A protein surface that mixes charged and nonpolar side chains poses a chemical problem: a binder must displace water from it while compensating the polar groups that lose that water. Here the surface belongs to an archaeal peptidyl-tRNA hydrolase, and the binder is a nanobody. Every structure and every effect on binding comes from computation, not experiment.

Target sequence: MKQAIVARADLNMGEGKLAAQVAHAALMAYEDADRQSQSAWKGSGQKKVVLQADGEAALFKLADKAEREGLPHAIVRDAGHTELEPGTVSALAIGPASEGAIDRVTGDLSLY

Starting nanobody: EVQLVESGGGVVQPGRSLRLSCAASGFTFRYFNMHWVRQAPGKGLEWIGNILYKGKTNYNPSLKSLVTISRDDSTNTLYLQMNSLRAEDTAIYYCARGGGSDGPPTVDGLNYWGKGTLVTVSS

The two are predicted to dock like this:
């Protein structure tokens, strides 16, 4: 069981903001998962990988693929702090699910 | 350029129902949370409710029995159904796109707004 979190590298978020967006994504995708997946992931240590992508379209393409695969997922939007446009799509979390299922969607992406 | 255009407002008699529409363009509508907000004459903004991009709805508890929010992602349209309208429902009704992913659903987190549509409930 793992969760993959895809964050926008092209936004040049500060470390604190990136960490907060990743944390939001992890919680939101967990809440989208069924109770069995939630319990299995929590009981096995809540494994996460943080990956990178450029552009909002890349995140939406991955979200569409996660939806077609029946995977829990959530899109995170920034509240509009700093120089970023309000509602900027900043991260996508996929899972918790089996590592094989996650890798089918995100296996081409680089670590952050 | 994000655009939100409300329609369906007008003069309506008390006790009647009305459906407002909000046409969205300039963004991938299906992936955004959408909100309805109103402002009665001389009053502040009042959040009515939202519909999340996966379809879950949340409502202002004081309005929950009177309104229903829905969306049609194939036509990029947000809807507000209002029932049993009263004079106090006279307001400008706005649709808005949500900005943040967490925190309470408040008007402070809404980053793109339509120009509004006027609903007047009058005998």
């Amino acid at each position: 069981m793992k969760q993959a979190i895809v964050a926008r590298a092209d936004l040049n978020m500060g470390e604190g903001k990136l960490a907060a967006q990743v944390a939001h994504a992890a919680l939101m995708a967990y809440e989208d998962a069924d109770r069995q997946s939630q319990s299995a992931w929590k009981g096995s240590g809540q494994k996460k990988v943080v990956l990178q992508a450029d552009g909002e379209a890349a995140l939406f393409k991955l979200a569409d693929k996660a939806e077609r695969e029946g995977l829990p997922h959530a899109i995170v939007r920034d509240a509009g702090h700093t120089e970023l446009e309000p509602g900027t799509v900043s991260a996508l979390a996929i899972g918790p699910a089996s590592e094989g299922a996650i890798d089918r969607v995100t296996g081409d992406l680089s670590l952050y | 350029e994000v655009q939100l255009v409300e329609s369906g407002g007008g003069v309506v008699q008390p006790g009647r129902s009305l459906r407002l529409s909000c046409a969205a363009s300039g963004f991938t509508f299906r992936y955004f949370n959408m909100h309805w907000v109103r402002q009665a004459p001389g009053k502040g903004l009042e959040w009515i409710g939202n519909i999340l991009y996966k379809g879950k709805t949340n409502y202002n508890p004081s309005l929950k029995s009177l309104v229903t929010i829905s969306r049609d992602d194939s036509t990029n349209t947000l809807y507000l159904q209002m029932n049993s309208l009263r004079a106090e429902d006279t307001a400008i009704y706005y649709c808005a796109r949500g900005g943040g992913s967490d925190g309470p659903p408040t008007v402070d987190g809404l980053n793109y707004w339509g120009k509004g549509t006027l609903v007047t409930v009058s005998s």

Numbering is sequential along each chain, with no antibody scheme applied. Mutations are always in the binder, and each variant is compared with the parent, the best design so far.

Problem: Does leucine in place of Asn33, in CDR1, weaken or strengthen the predicted association with the target?

Solution: It weakens it. A polar amide becomes a branched hydrocarbon, but neither the starting design nor this variant can be placed reliably on the target, so contacts cannot explain the loss. Asn33 stays.

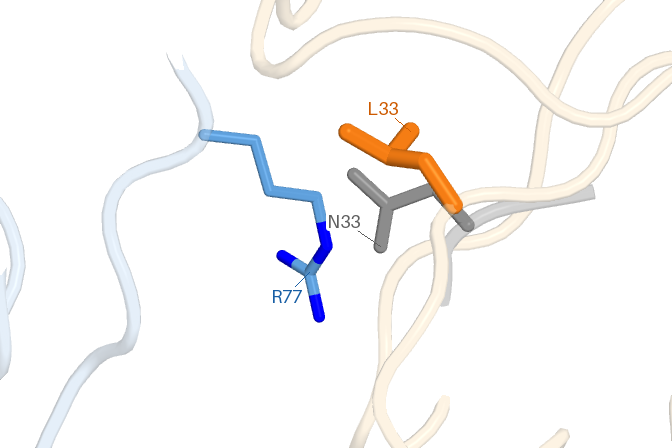
Leucine in place of Asn33 is shown near target Arg77, with the old side chain gray, the new one orange and the target blue. Dashes in these pictures mark polar contacts in a single prediction; the description keeps to bonds found in a majority of the models.

Problem: With phenylalanine in place of Arg97, in CDR3, would predicted binding suffer?

Solution: No, it would hold about steady. Trading a positive charge for an aromatic ring leaves the binding geometry uncertain, and the parent is kept.

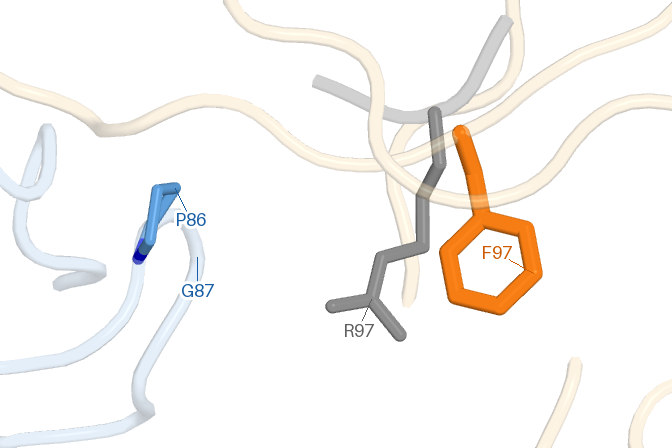
Phenylalanine in place of Arg97 is shown with target Pro86 and Gly87.

Problem: After a mutation puts serine in place of Lys54, in CDR2, does predicted binding go down?

Solution: Yes, it goes down. Serine lacks lysine's reach and charge, although without a dependable complex no particular interaction can be blamed. Lys54 stays.

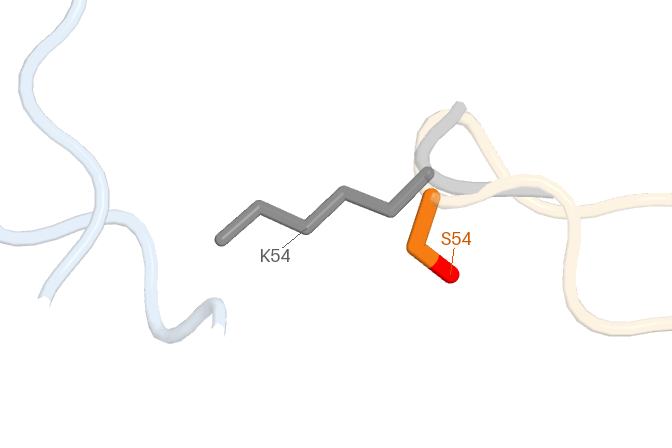
Serine in place of Lys54 is shown with the parent overlaid on the variant's pose and no target residue near enough to draw.

Problem: Does leucine in place of Ser101, in CDR3, weaken or strengthen the modelled association?

Solution: It does neither. The larger, nonpolar side chain leaves the binder's placement unresolved and is not adopted.

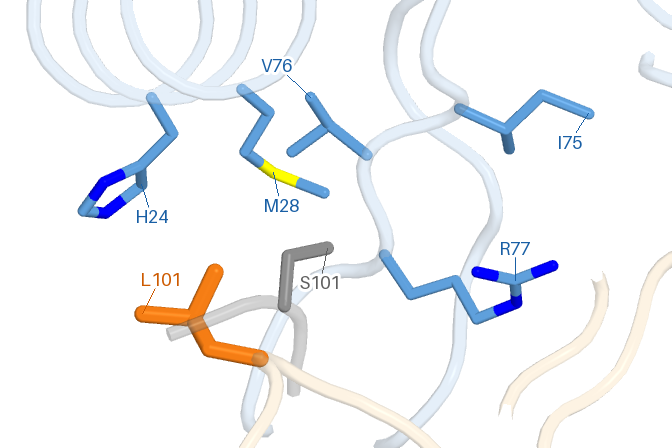
Leucine in place of Ser101 is shown with target His24, Met28, Ile75, Val76 and Arg77.

Problem: With serine in place of Thr28 and asparagine in place of Phe32 in CDR1, phenylalanine in place of Lys54 in CDR2, and alanine in place of Tyr112 in CDR3, would computed binding suffer?

Solution: Yes, it would. Neither design has a trustworthy position on the target, and the four mutations cannot be disentangled. None is kept.

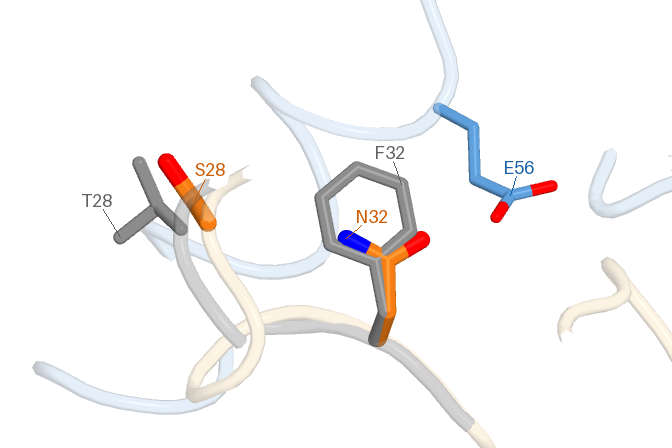
Asparagine in place of Phe32 and serine in place of Thr28 are shown with target Glu56, the parent overlaid on the variant's pose.

Problem: With tyrosine in place of Arg97, in CDR3, does predicted binding go down?

Solution: No, it stays roughly level. As with phenylalanine here, no convincing complex emerges, and Arg97 remains.

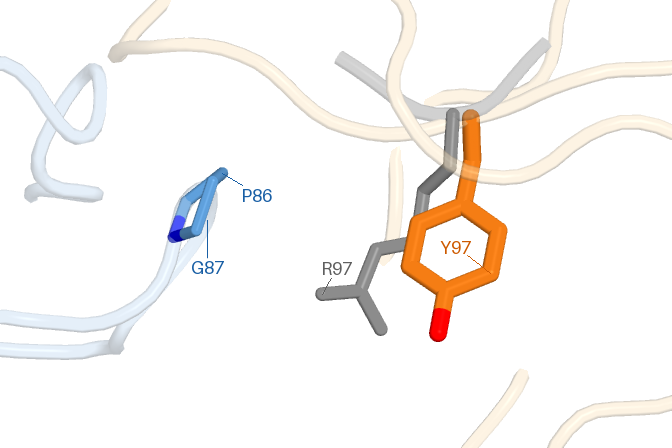
Tyrosine in place of Arg97 is shown with target Pro86 and Gly87.

Problem: Does tryptophan in place of Tyr31, in CDR1, weaken or strengthen the predicted association?

Solution: It strengthens it, and the binder now settles into a credible position. Trp31 lies against target Phe60, Ala63 and Asp64 on a helix and His73 and Ile75 on a strand, while its backbone hydrogen-bonds to target Arg77. The broad indole ring probably spans the space between helix and strand better than tyrosine can. This variant becomes the parent.

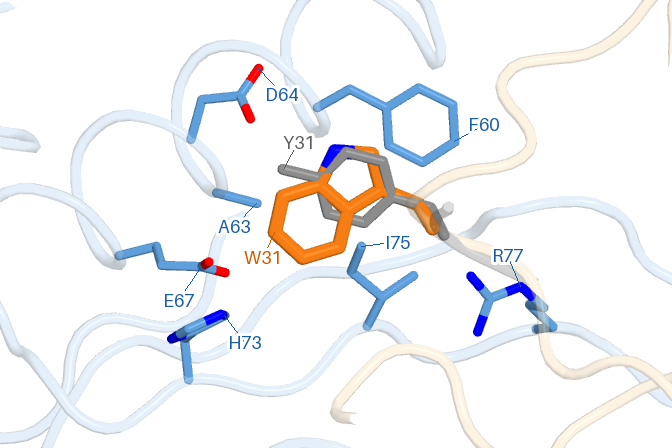
Tryptophan in place of Tyr31 is shown with target Phe60, Ala63, Asp64, Glu67, His73, Ile75 and Arg77.

Problem: With aspartate in place of Phe32, in CDR1, would modelled binding suffer?

Solution: No, it would improve. Phe32 rests against target Phe60, whereas the new aspartate forms a salt bridge with target Arg77. Binder Tyr53 also gains contact with target Ile75, and binder Ser101 hydrogen-bonds to that residue's backbone. Pairing the target's positive charge seems to outweigh both the lost aromatic contact and a newly close, presumably repulsive approach of binder Arg97 to target Arg77. The aspartate is carried forward.

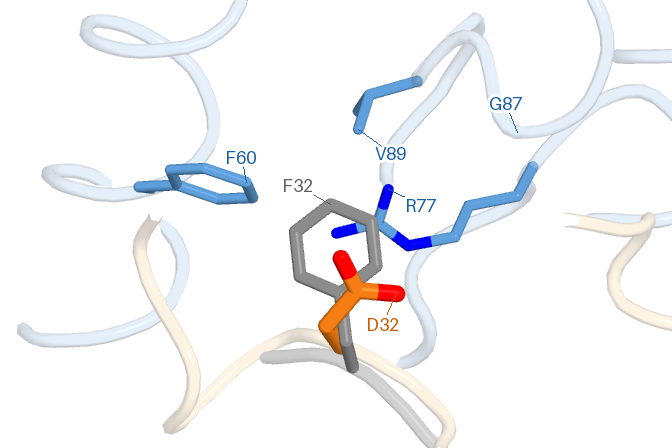
Aspartate in place of Phe32 is shown with target Phe60, Arg77, Gly87 and Val89.

Problem: After a mutation puts tyrosine in place of Asn111, in CDR3, does computed binding go down?

Solution: No, it stays about level. Asparagine's hydrogen bond to the backbone of target Pro86 gives way to tyrosine packing against target Pro86 and Gly87. The binder shifts, bringing its Asp108 against target His81, while its Ser101 loses contact with target Met28 and hydrogen bonds to the backbone of target Ile75 and Arg77. Gains and losses apparently cancel, and the parent stands.

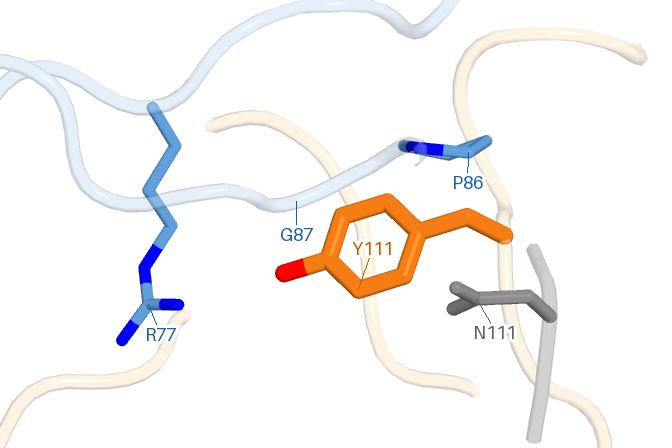
Tyrosine in place of Asn111 is shown with target Arg77, Pro86 and Gly87.

Problem: A variant has serine in place of Thr28 in CDR1, phenylalanine in place of Lys54 in CDR2, and lysine in place of Gly98 and tyrosine in place of Asp102 in CDR3. Is the predicted association weaker or stronger?

Solution: It is far weaker, and the binder loses its defined placement. In the parent, Thr28 contacts target Phe60, and Lys54 forms a salt bridge with target Asp32 and a hydrogen bond to the backbone of target His73. Binder Gly98 and Asp102 only graze target Gly87 and His24, respectively. Losing the lysine's interactions or crowding position 98 could be responsible, but neither is isolated. All four mutations are dropped.

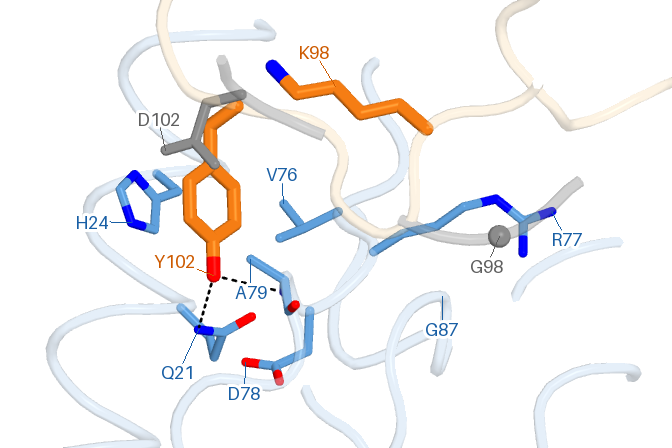
Tyrosine in place of Asp102 and lysine in place of Gly98 are shown with target residues including His24, Arg77 and Gly87.

Problem: With glutamine in place of Gly100, in CDR3, would predicted binding suffer?

Solution: Yes, it would. Glycine brushes target Arg77, Asp78 and Ala79, while glutamine sits against Ala79. That contact does not explain the loss; perhaps the loop needs glycine's flexibility. Gly100 stays.

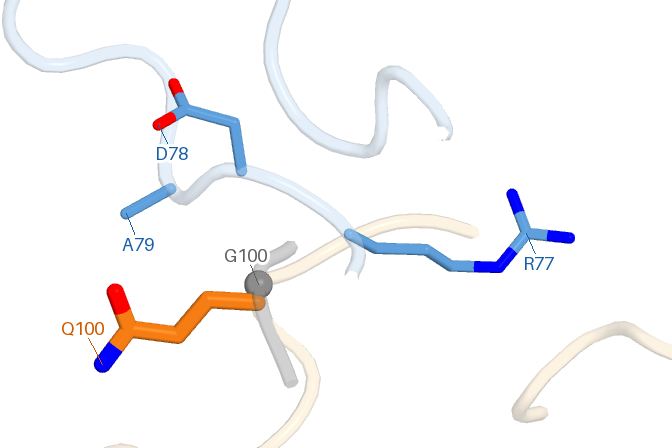
Glutamine in place of Gly100 is shown with target Arg77, Asp78 and Ala79.

Problem: With tyrosine in place of Gly109, in CDR3, does modelled binding go down?

Solution: No, it stays about level. Glycine scarcely reaches target Pro86, whereas tyrosine lies along target Gly80, His81 and Pro86 and hydrogen-bonds to the histidine. The added contacts bring no evident benefit, for reasons that are unclear, and the parent is retained.

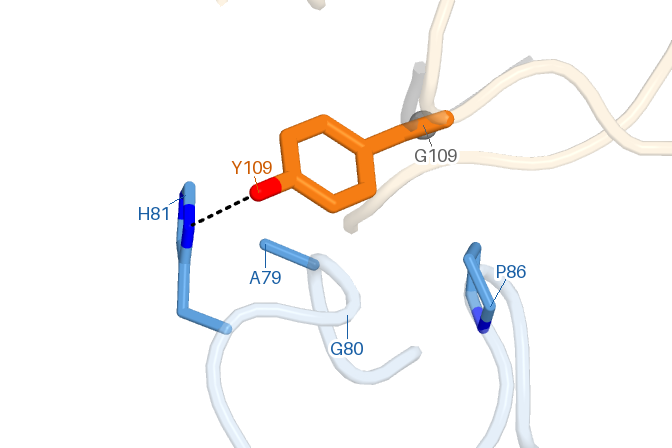
Tyrosine in place of Gly109 is shown with target Ala79, Gly80, His81 and Pro86.

Problem: A variant has tyrosine in place of Trp31 and phenylalanine in place of Asp32 in CDR1, with aspartate in place of Ser101 and serine in place of Gly103 in CDR3. Does this weaken or strengthen the computed association?

Solution: It weakens it. Tyr31 lacks tryptophan's contact with target His73, and Phe32 exchanges the salt bridge to target Arg77 for packing against target Phe60 and Val89. Binder Asp101 now pairs with that arginine but lacks serine's hydrogen bond to the backbone of target Ile75. Position 103 makes no lasting contact either way. Binder Arg30 gains a salt bridge to target Asp64, and binder Arg97 is no longer close to target Arg77, yet these electrostatic gains seem insufficient. No single mutation can be blamed from this variant, and the parent stands.

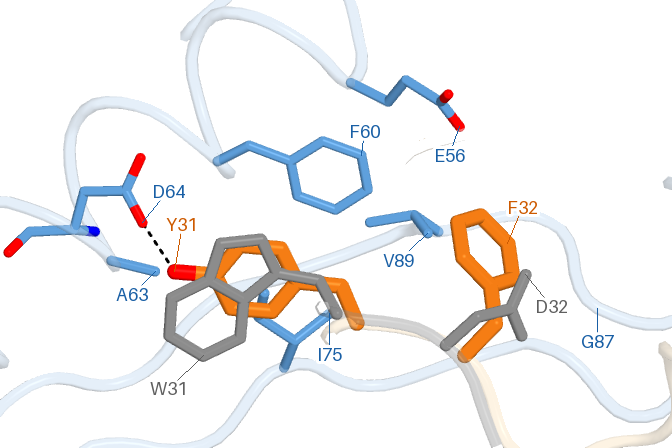
Tyrosine in place of Trp31 and phenylalanine in place of Asp32 are shown with target residues including Phe60, Asp64, Ile75 and Val89.

Problem: With valine in place of Thr28 and lysine in place of Arg30 in CDR1, plus aspartate in place of Thr106 and tyrosine in place of Asn111 in CDR3, would predicted binding suffer?

Solution: No, it would improve. Val28 keeps threonine's contact with target Phe60. Lys30 forms salt bridges with target Asp64 and Glu67, where arginine pairs only with the glutamate. Position 106 has no steady partner before or after. Tyr111 again trades a hydrogen bond for packing against target Pro86 and Gly87, and the binder shifts, with the same losses at its Ser101. Since Tyr111 alone makes little difference, the wider charge pairing of Lys30 is a plausible but unproven cause. All four mutations enter the parent.

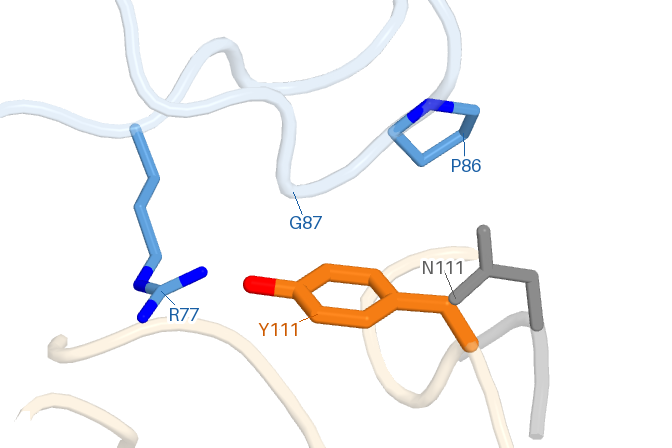
Tyrosine in place of Asn111 is shown beside target Arg77, Pro86 and Gly87.

Problem: With tyrosine in place of Trp31 and phenylalanine in place of Asp32 in CDR1, phenylalanine in place of Tyr53 in CDR2, and glycine in place of Arg97 in CDR3, does computed binding go down?

Solution: Yes, it falls steeply, and no reliable complex remains. The variant gives up the indole between the target's helix and strand, the salt bridge to target Arg77, and the hydroxyl through which Tyr53 bonds to the backbone of target Ile75. Any relief of repulsion from removing Arg97 apparently cannot compensate, though the individual effects are unresolved. The parent is kept.

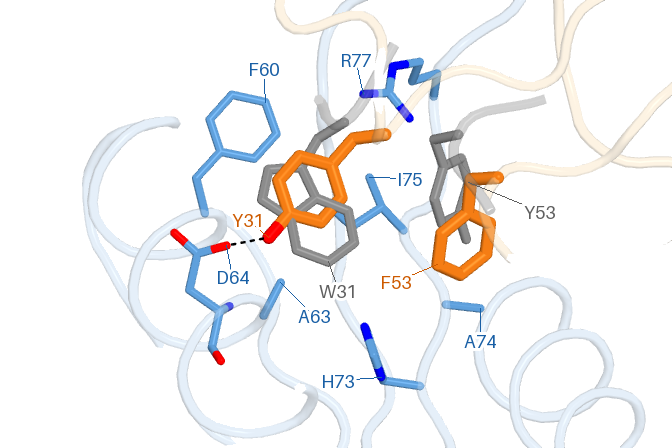
Tyrosine in place of Trp31 and phenylalanine in place of Tyr53 are shown with target residues including Phe60, His73, Ile75 and Arg77.

Problem: Does tyrosine in place of Trp31, on its own, weaken or strengthen the predicted association?

Solution: It weakens it. Tyrosine still contacts target Phe60, Ala63, Asp64 and Ile75, preserves the hydrogen bonds, and adds one to the backbone of target Asp64. Binder Tyr53 also gains contact with target Ala74. However, the smaller ring loses touch with target Glu67 and His73, suggesting that coverage matters more here than extra hydrogen bonding. Trp31 stays.

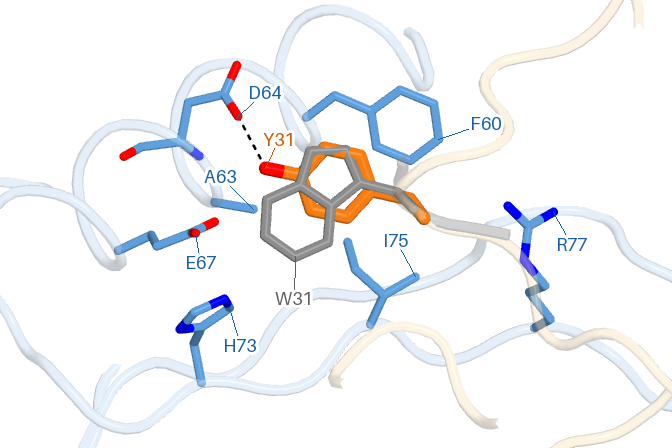
Tyrosine in place of Trp31 is shown with target Phe60, Ala63, Asp64, Glu67, His73, Ile75 and Arg77.

The best design overall carries Val28, Lys30, Trp31, Asp32, Asp106 and Tyr111. Its predicted binding is far better than that of the starting nanobody, although confidence in the modelled interface is only moderate.

Final sequence: EVQLVESGGGVVQPGRSLRLSCAASGFVFKWDNMHWVRQAPGKGLEWIGNILYKGKTNYNPSLKSLVTISRDDSTNTLYLQMNSLRAEDTAIYYCARGGGSDGPPDVDGLYYWGKGTLVTVSS

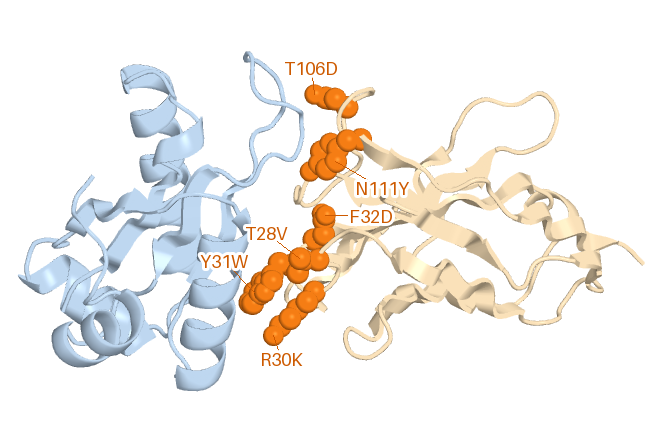
The whole final complex is shown with the target pale blue, the binder pale orange and the side chains that differ from the start as orange spheres.

Against this target, the predictions favor an interface centred on CDR1. The clearest preferences are tryptophan at binder position 31, spanning the target from Phe60 on the helix to His73 and Ile75 on the strand, and aspartate at position 32, pairing with target Arg77. Lysine at position 30 complements target Asp64 and Glu67, a small branched side chain at 28 meets target Phe60, and tyrosine at 111 covers target Pro86 and Gly87, though these improve the prediction only within a group of mutations. In CDR2, the model supports keeping Tyr53 to hydrogen-bond with the target's strand and the positive Lys54 to pair with the target's own Asp32.

The predictions argue against shrinking Trp31 to tyrosine, putting glutamine at Gly100, or combining mutations that strip away these polar partners. Extra aromatic contact from CDR3 brings no clear gain by itself. Binder Arg97 remains a possible source of repulsion near target Arg77, but no variant shows that replacing it helps.